The target was GTP cyclohydrolase III from Sulfurisphaera tokodaii.

Target sequence: MKIMQINLVDYKEWTESLGYDREWKIQNFQHGFLSRLNEIAAEINSFIITYRYDSYIMLLDGVLIGKNDYILTKIKELSPVPIDICFGYGKTLLDAERNCSINMDNILLAKDEKVLVAHFDLDGFSRKRFLFDAYLEVYKIYNKLFNYAMELGGLAYYFGGDNIGIFLGVDNINKVIELANSFPNMKVGIGIGNNPREALKNAAEALHIIRIYRDRKIEIVDSKN

Starting minibinder sequence: MRLSDLGDPDDPDQFEPVLPNVLEVIKRRVPDRYSDRYVDFANELQRIAQTFRDGRLDAARDALERLFDRVMQ

Here is the predicted structure of the unmutated complex.
């Protein structure tokens, strides 16, 4: 599994330099920067993940990497501070994050693995609650899924609303099905793709199949063909 | 310079070790790493590696020769 990690250097110092009336400026920057990174990631059939807004992970399996220097230039131009870049390779996405290196050529020629995305849909779960009660329940489930993802060497991500994704290599598919079955009232679309964008698209298609046939809570769409 | 100066791409056991050497030649011949020319060559080399790993050895070797010739033009 392959990643790029993007870190904003001296970000705390930059935020403090904005003065005390800084929170709206920081929020404006962080959401705008993430929006631009999403566009860049989509251009190369990748996907961008952030938990801290000063550190970003781009998923690279099946991604054509000839544009990496161009993409890094665009990201540097968008950043108010210097950025540090490292590239990770490992058996799992979590191993790739932990083994991150500045040597981009290791990633260029490394073997690509198929990407698995499990899209957990909590629809109808939060609609029966007051807004903040619904958010509390979603965050409890997200914390549980985050812990499970890390046990499998994967990365969990909150998409917003009632939508949580887990990114993994395909060798964990049986464990993902077991996890999905432990939530009897949840729909889970599993997408397998040659790159992160395709895996996400296939997960969305899997969820659509679940909603149409209404006889299953788990569906798998794979780009085998 | 010839592709055979970088290793033995006709030997299946020696094919993959040649690929990093071709990448170094691409970097030297196309110093603008942001150009469409560099992007196209780097992506083609990555696809050649995948073609080889899929067991299409003759296709991978032929594509590597064509890529190298284009780089050296």
């Amino acid at each position: 599994m392959k990643i790029m990690q993007i870190n904003l250097v001296d970000y705390k110092e930059w935020t403090e330099s904005l003065g005390y009336d800084r929170e709206w400026k920081i929020q404006n920057f962080q959401h705008g920067f993430l929006s631009r990174l999403n566009e860049i990631a989509a251009e190369i059939n990748s996907f961008i993940i952030t938990y801290r807004y000063d550190s970003y992970i781009m998923l690279l399996d099946g991604v054509l990497i000839g544009k990496n220097d161009y993409i890094l230039t665009k990201i540097k131009e968008l950043s108010p501070v210097p950025i540090d870049i490292c590239f990770g390779y490992g058996k799992t996405l979590l191993d790739a994050e932990r083994n991150c290196s500045i040597n981009m050529d290791n990633i260029l020629l490394a073997k690509d693995e198929k990407v698995l995305v499990a899209h957990f849909d909590l629809d109808g779960f939060s609609r029966k609650r007051f807004l903040f009660d619904a958010y509390l329940e979603v965050y409890k489930i997200y914390n549980k899924l985050f812990n499970y993802a890390m046990e499998l060497g994967g990365l969990a991500y909150y998409f917003g609303g009632d939508n949580i994704g887990i990114f993994l290599g395909v060798d964990n598919i049986n464990k993902v099905i077991e996890l999905a079955n432990s939530f009897p009232n949840m729909k889970v679309g599993i997408g397998i793709g040659n790159n992160p964008r395709e895996a996400l698209k296939n997960a969305a298609e899997a969820l659509h199949i679940i909603r149409i046939y209404r006889d299953r809570k788990i569906e798998i769409v794979d780009s085998k063909n | 310079m010839r592709l055979s100066d970088l290793g033995d791409p006709d030997d299946p056991d020696q094919f993959e070790p040649v690929l990093p050497n071709v990448l170094e030649v691409i970097k030297r011949r196309v110093p603008d790493r942001y150009s469409d020319r560099y992007v196209d060559f780097a992506n083609e080399l990555q696809r050649i590696a995948q073609t080889f790993r899929d067991g299409r050895l003759d296709a991978a070797r032929d594509a590597l020769e064509r890529l190298f010739d284009r780089v050296m033009q």

All structures and binding outcomes here were predicted by computation, and none was measured.

## Step 1

The binder substitutions L23->Y + R47->D + Q73->R were predicted to weaken binding greatly. Binder L23 had rested against target D105 and L108, and binder R47 against target L64, while binder Q73 had no stable partner. The variant could not be placed reliably, leaving the cause unresolved, and the starting design remained the incumbent.

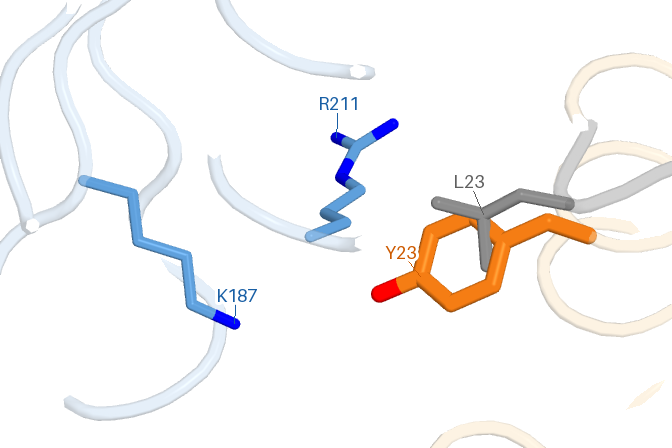
L23->Y near target K187 and R211, with the old binder overlaid on the new pose (old side chain gray, new orange, target residues blue). Here and below, any dashes link polar atoms that lie close in one sampled model; a bond that most other predictions lack is treated as absent in the text.

## Step 2

L19->F + R33->N + Y34->W left predicted binding about the same and was not kept. Binder F19 engaged target L109 more fully than leucine had, and binder N33 still touched target D69. Binder W34 lay against target Y70 and T73 but lacked tyrosine's hydrogen bond to T73, so gains and losses may have cancelled.

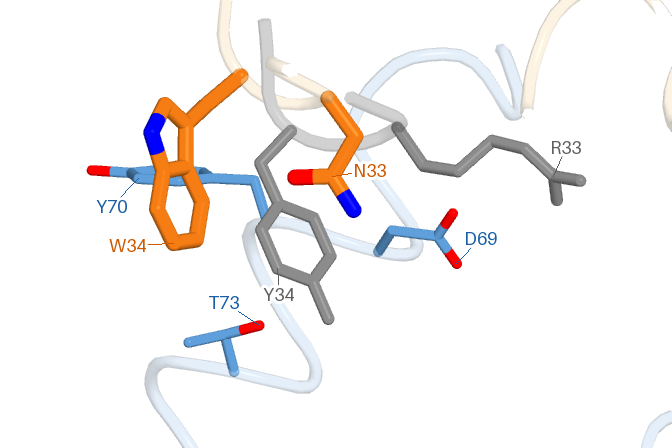
Y34->W and R33->N beside target D69, Y70 and T73.

## Step 3

N43->D was computed to be favorable and entered the incumbent. On binder helix 2, both side chains contacted target L64 and hydrogen-bonded to the backbone of target G66, so the contacts did not explain the gain.

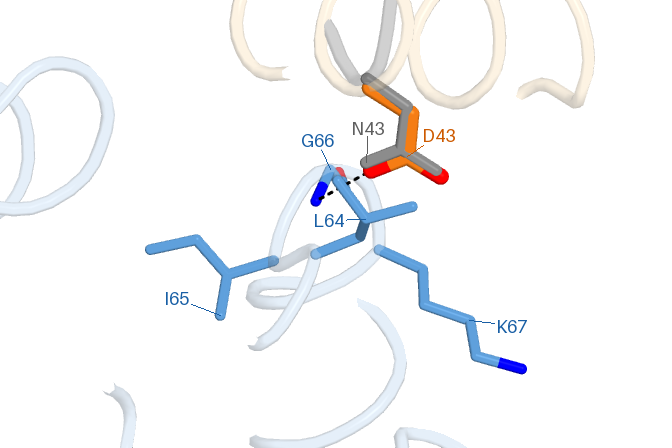
N43->D with target L64, I65, G66 and K67.

## Step 4

With Q46->V + A49->Y + R53->W, the modelled interaction got much weaker, and the set was discarded. Binder Q46 had hydrogen-bonded to the target backbone at V63 and I65, and binder R53 at L109 and A110. No dependable pose emerged. Valine's side chain cannot form such bonds, and tyrosine may have been too bulky where binder A49 had grazed target L109.

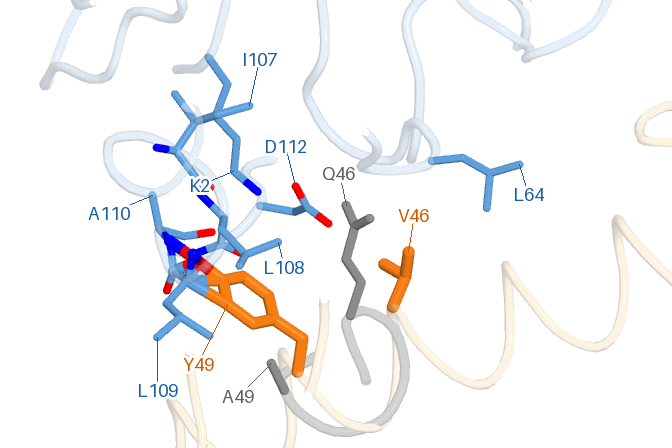
A49->Y and Q46->V near target L64, L108 and L109.

## Step 5

The P20->W + V39->D variant was predicted to bind more weakly and was dropped. Binder P20 had contacted target L109, and binder V39 had lain against target G66 and K67. The new arrangement was uncertain, but either a large ring or a charge could have disturbed this close packing.

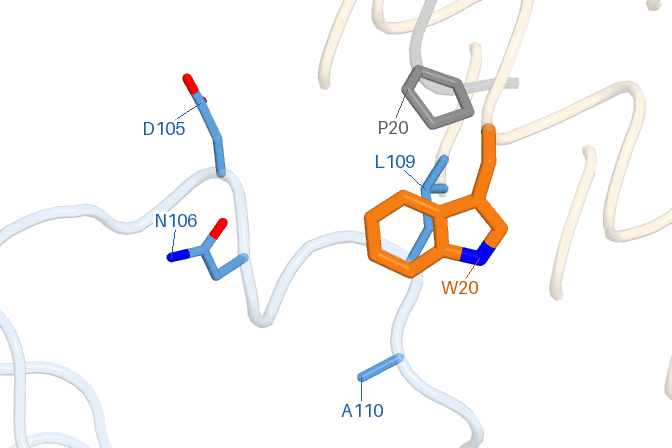
P20->W near target D105, N106, L109 and A110.

## Step 6

Q50->Y, on binder helix 2, was computed to be unfavorable and was not adopted. Tyrosine preserved glutamine's hydrogen bond to target D112 and also reached target L64. Elsewhere, binder R33 gained a salt bridge to target D105 while binder Y34 lost its hold on target D69 and T73, suggesting a shift that cost more than it gained.

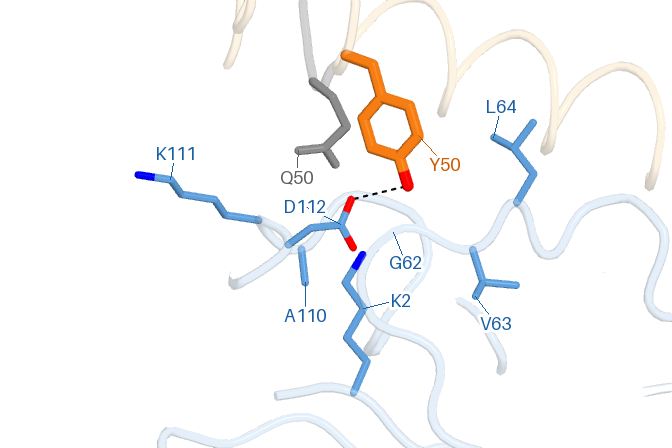
Q50->Y among target residues including L64, K111 and D112.

## Step 7

Q50->R + R53->W was computed to be roughly neutral, so the incumbent stood. Binder R50 replaced a hydrogen bond to target D112 with a salt bridge and bonded to the backbone of target G62 and V63. Binder W53 kept the backbone hydrogen bond to target L109 but lost that to A110, possibly offsetting any benefit.

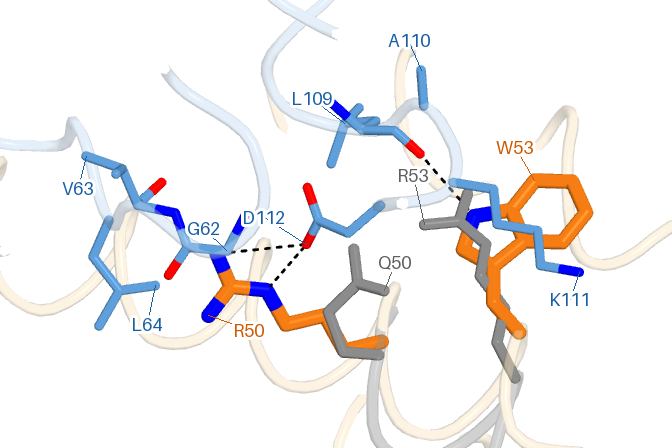
Q50->R and R53->W near target G62, V63, L109, A110 and D112.

## Step 8

R33->P + Y34->L was predicted to strengthen binding, and both substitutions were carried forward. This binder loop still touched target D69 and Y70, although its hydrogen bond to target T73 disappeared, and binder Q46 gained contact with target L108. Proline may have stiffened the loop, but neither substitution was tested alone.

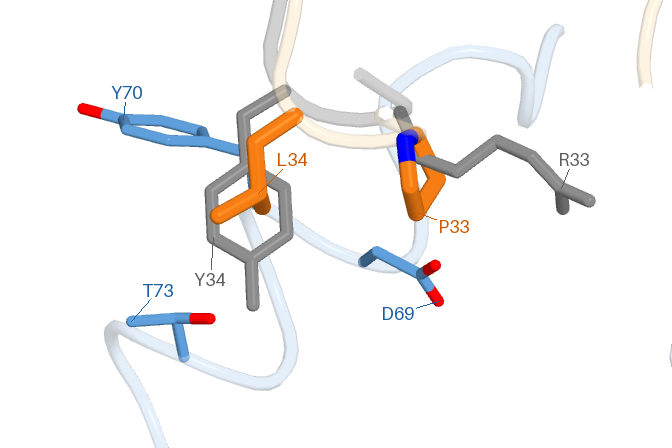
Y34->L and R33->P beside target D69, Y70 and T73.

## Step 9

The design carrying Q46->M + R53->Q was expected to be a much weaker binder and was rejected. It had no well-defined position on the target. Methionine cannot reproduce the hydrogen bonds from binder Q46 to the backbone of target V63 and I65, a plausible cause. As in step 4, however, binder R53 was replaced too.

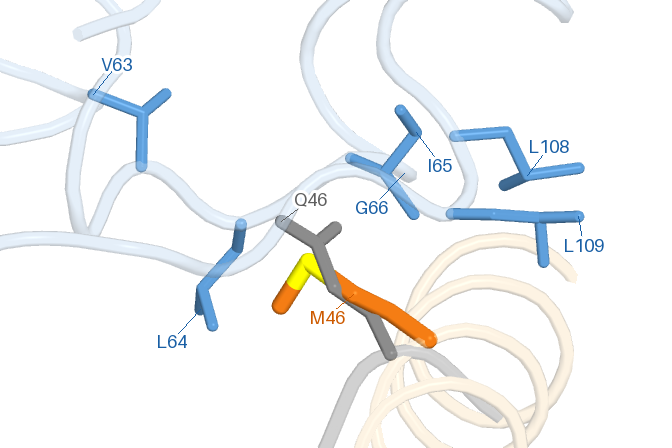
Q46->M near target V63, L64, I65 and L108.

## Step 10

L23->R + D43->M + R47->M was computed to be strongly unfavorable and was set aside. It placed a charge where binder L23 had packed against target D105, removed the side chain bonded to target G66, and altered the packing around target L64. Without a trustworthy pose, these effects could not be separated.

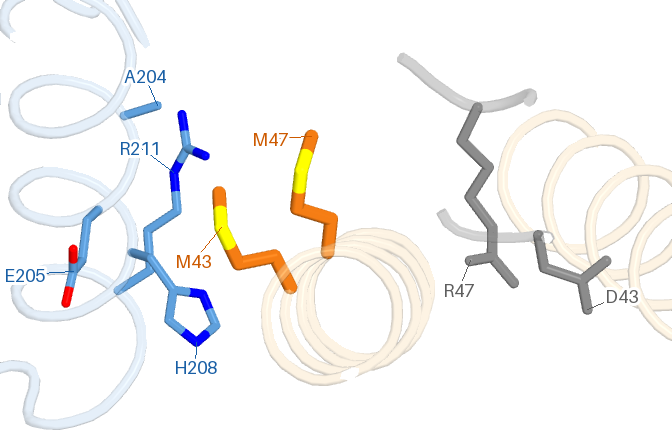
D43->M and R47->M near target A204, E205, H208 and R211, with the old binder overlaid on the new pose.

## Step 11

With D8->N + R53->H + L57->F, the design was predicted to bind far more tightly and became the incumbent. Binder H53 retained the backbone hydrogen bond to target L109 and contact with K111, but lost the bond to A110. Binder A49 now settled against target L109. Binder positions 8 and 57 had no persistent target contact before or after. Closer seating of helix 2 or an effect on the binder's fold was possible, but no single substitution could be credited.

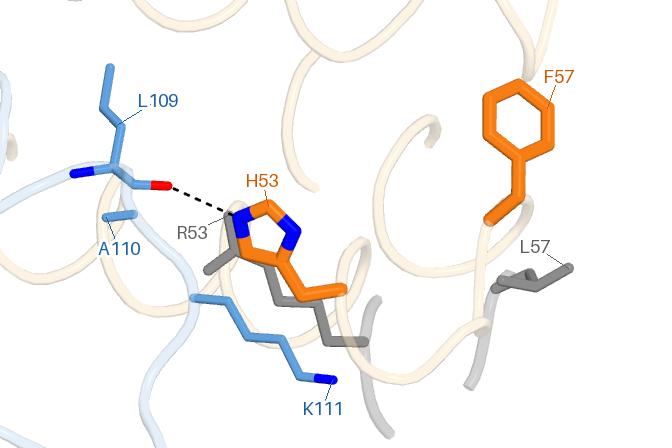
R53->H and L57->F with target L109, A110 and K111.

## Step 12

The reversion P33->R + L34->Y left the modelled interaction essentially unchanged and was not retained. Binder R33 added a salt bridge to target D69, and binder Y34 regained its hydrogen bond to target T73. The advantage seen in step 8 therefore seemed to depend on the surrounding sequence.

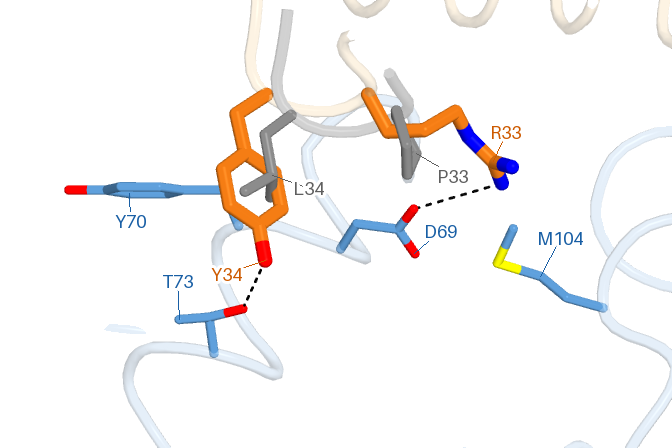
L34->Y and P33->R beside target D69, Y70, T73 and M104.

## Step 13

P33->H made little difference to predicted binding, and proline stayed. Histidine kept the loop's contact with target D69 and added a hydrogen bond to it, while binder L23 lost contact with target L108. Competition from water may have limited the new bond's value.

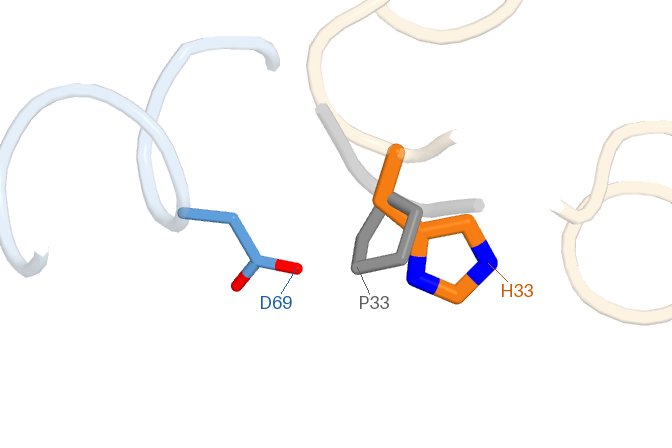
P33->H beside target D69.

## Step 14

P33->R + L34->Y + D43->N was computed to be about neutral, leaving the incumbent in place. The binder loop again formed polar bonds to target D69 and T73, and binder N43 met target L64 and G66 just as aspartate had. In this background, the starting residues appeared to serve about equally well.

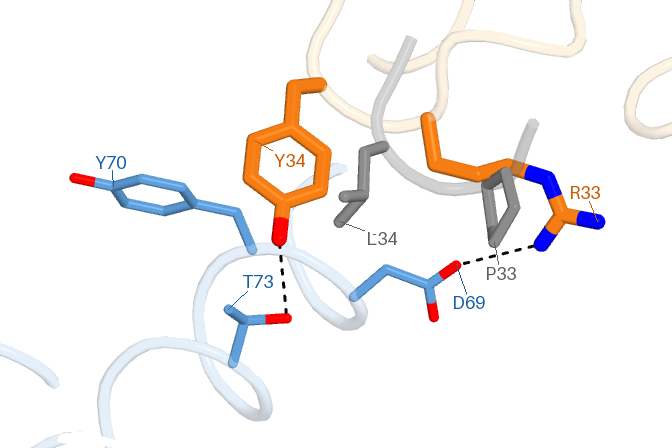
L34->Y and P33->R with target D69, Y70 and T73.

## Step 15

The modelled interaction got stronger with E24->A + V39->A + D58->A, and all three were kept. On binder helix 1, A24 removed a negative charge close to target D105. Binder A39 preserved valine's contacts with target G66 and K67, and binder position 58 had no lasting target contact in either form. Relief of charge repulsion was a plausible explanation, though it was not isolated.

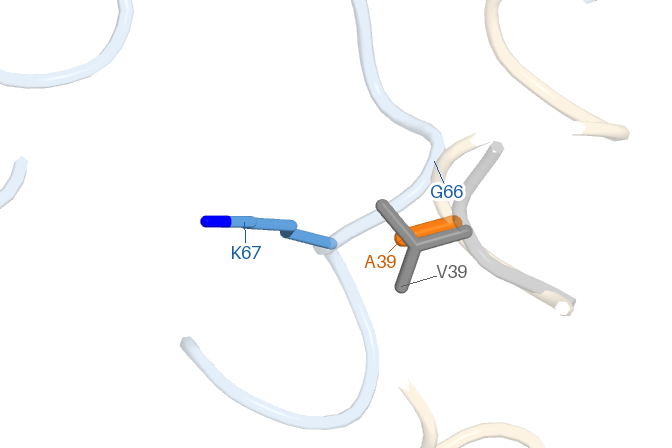
V39->A against target G66 and K67.

## Step 16

P33->Y + L34->T + H53->I was predicted to weaken binding and was not carried forward. The binder loop still met target D69 and Y70. Binder I53 touched target K111 but lost histidine's hydrogen bond to the backbone of target L109. That loss may have mattered, although the loop substitutions could also have contributed.

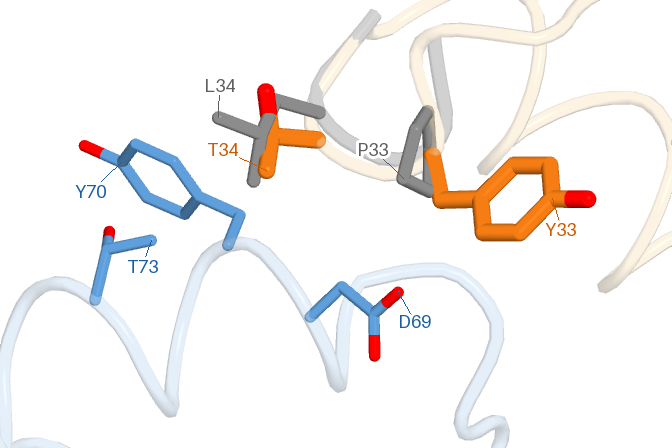
L34->T and P33->Y beside target D69, Y70 and T73.

## Final design

The best design combined D8->N + E24->A + R33->P + Y34->L + V39->A + N43->D + R53->H + L57->F + D58->A and was expected to be a much stronger binder than the start.

Final sequence: MRLSDLGNPDDPDQFEPVLPNVLAVIKRRVPDPLSDRYADFADELQRIAQTFHDGRFAAARDALERLFDRVMQ

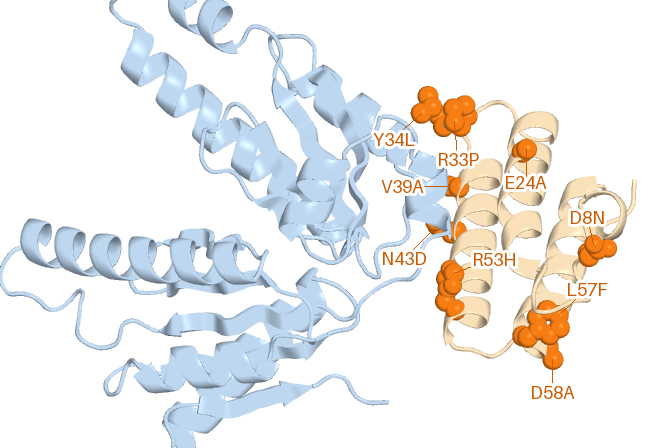
The final complex, with the target pale blue, the binder pale orange and side chains that differ from the start as orange spheres.

## What the predictions favored

The predictions favored polar side chains on binder helix 2 that could hydrogen-bond to the target's backbone: aspartate or asparagine at 43 for target G66, glutamine at 46 for target V63 and I65, and a donor such as histidine at 53 for target L109. Glutamine at binder position 50 suited the target loop from A110 to D112, and arginine was tolerated there alongside binder W53.

Around these bonds, nonpolar binder residues L19, P20, L45 and A49 gathered on target L109, and a small nonpolar residue at 39 fitted against target G66 and K67. Near target D105, the favored design kept a salt bridge from binder K27 and a neutral residue at 24. Binder positions 33 and 34 accepted varied side chains, and extra polar bonds there brought no clear predicted gain.

The predictions argued against tyrosine at binder position 50. Less certainly, because they appeared only in combinations, the other binder changes to avoid were nonpolar replacements at 43 or 46, isoleucine at 53, large rings at 20 or 49, aspartate at 39, and replacing L23 and R47 together.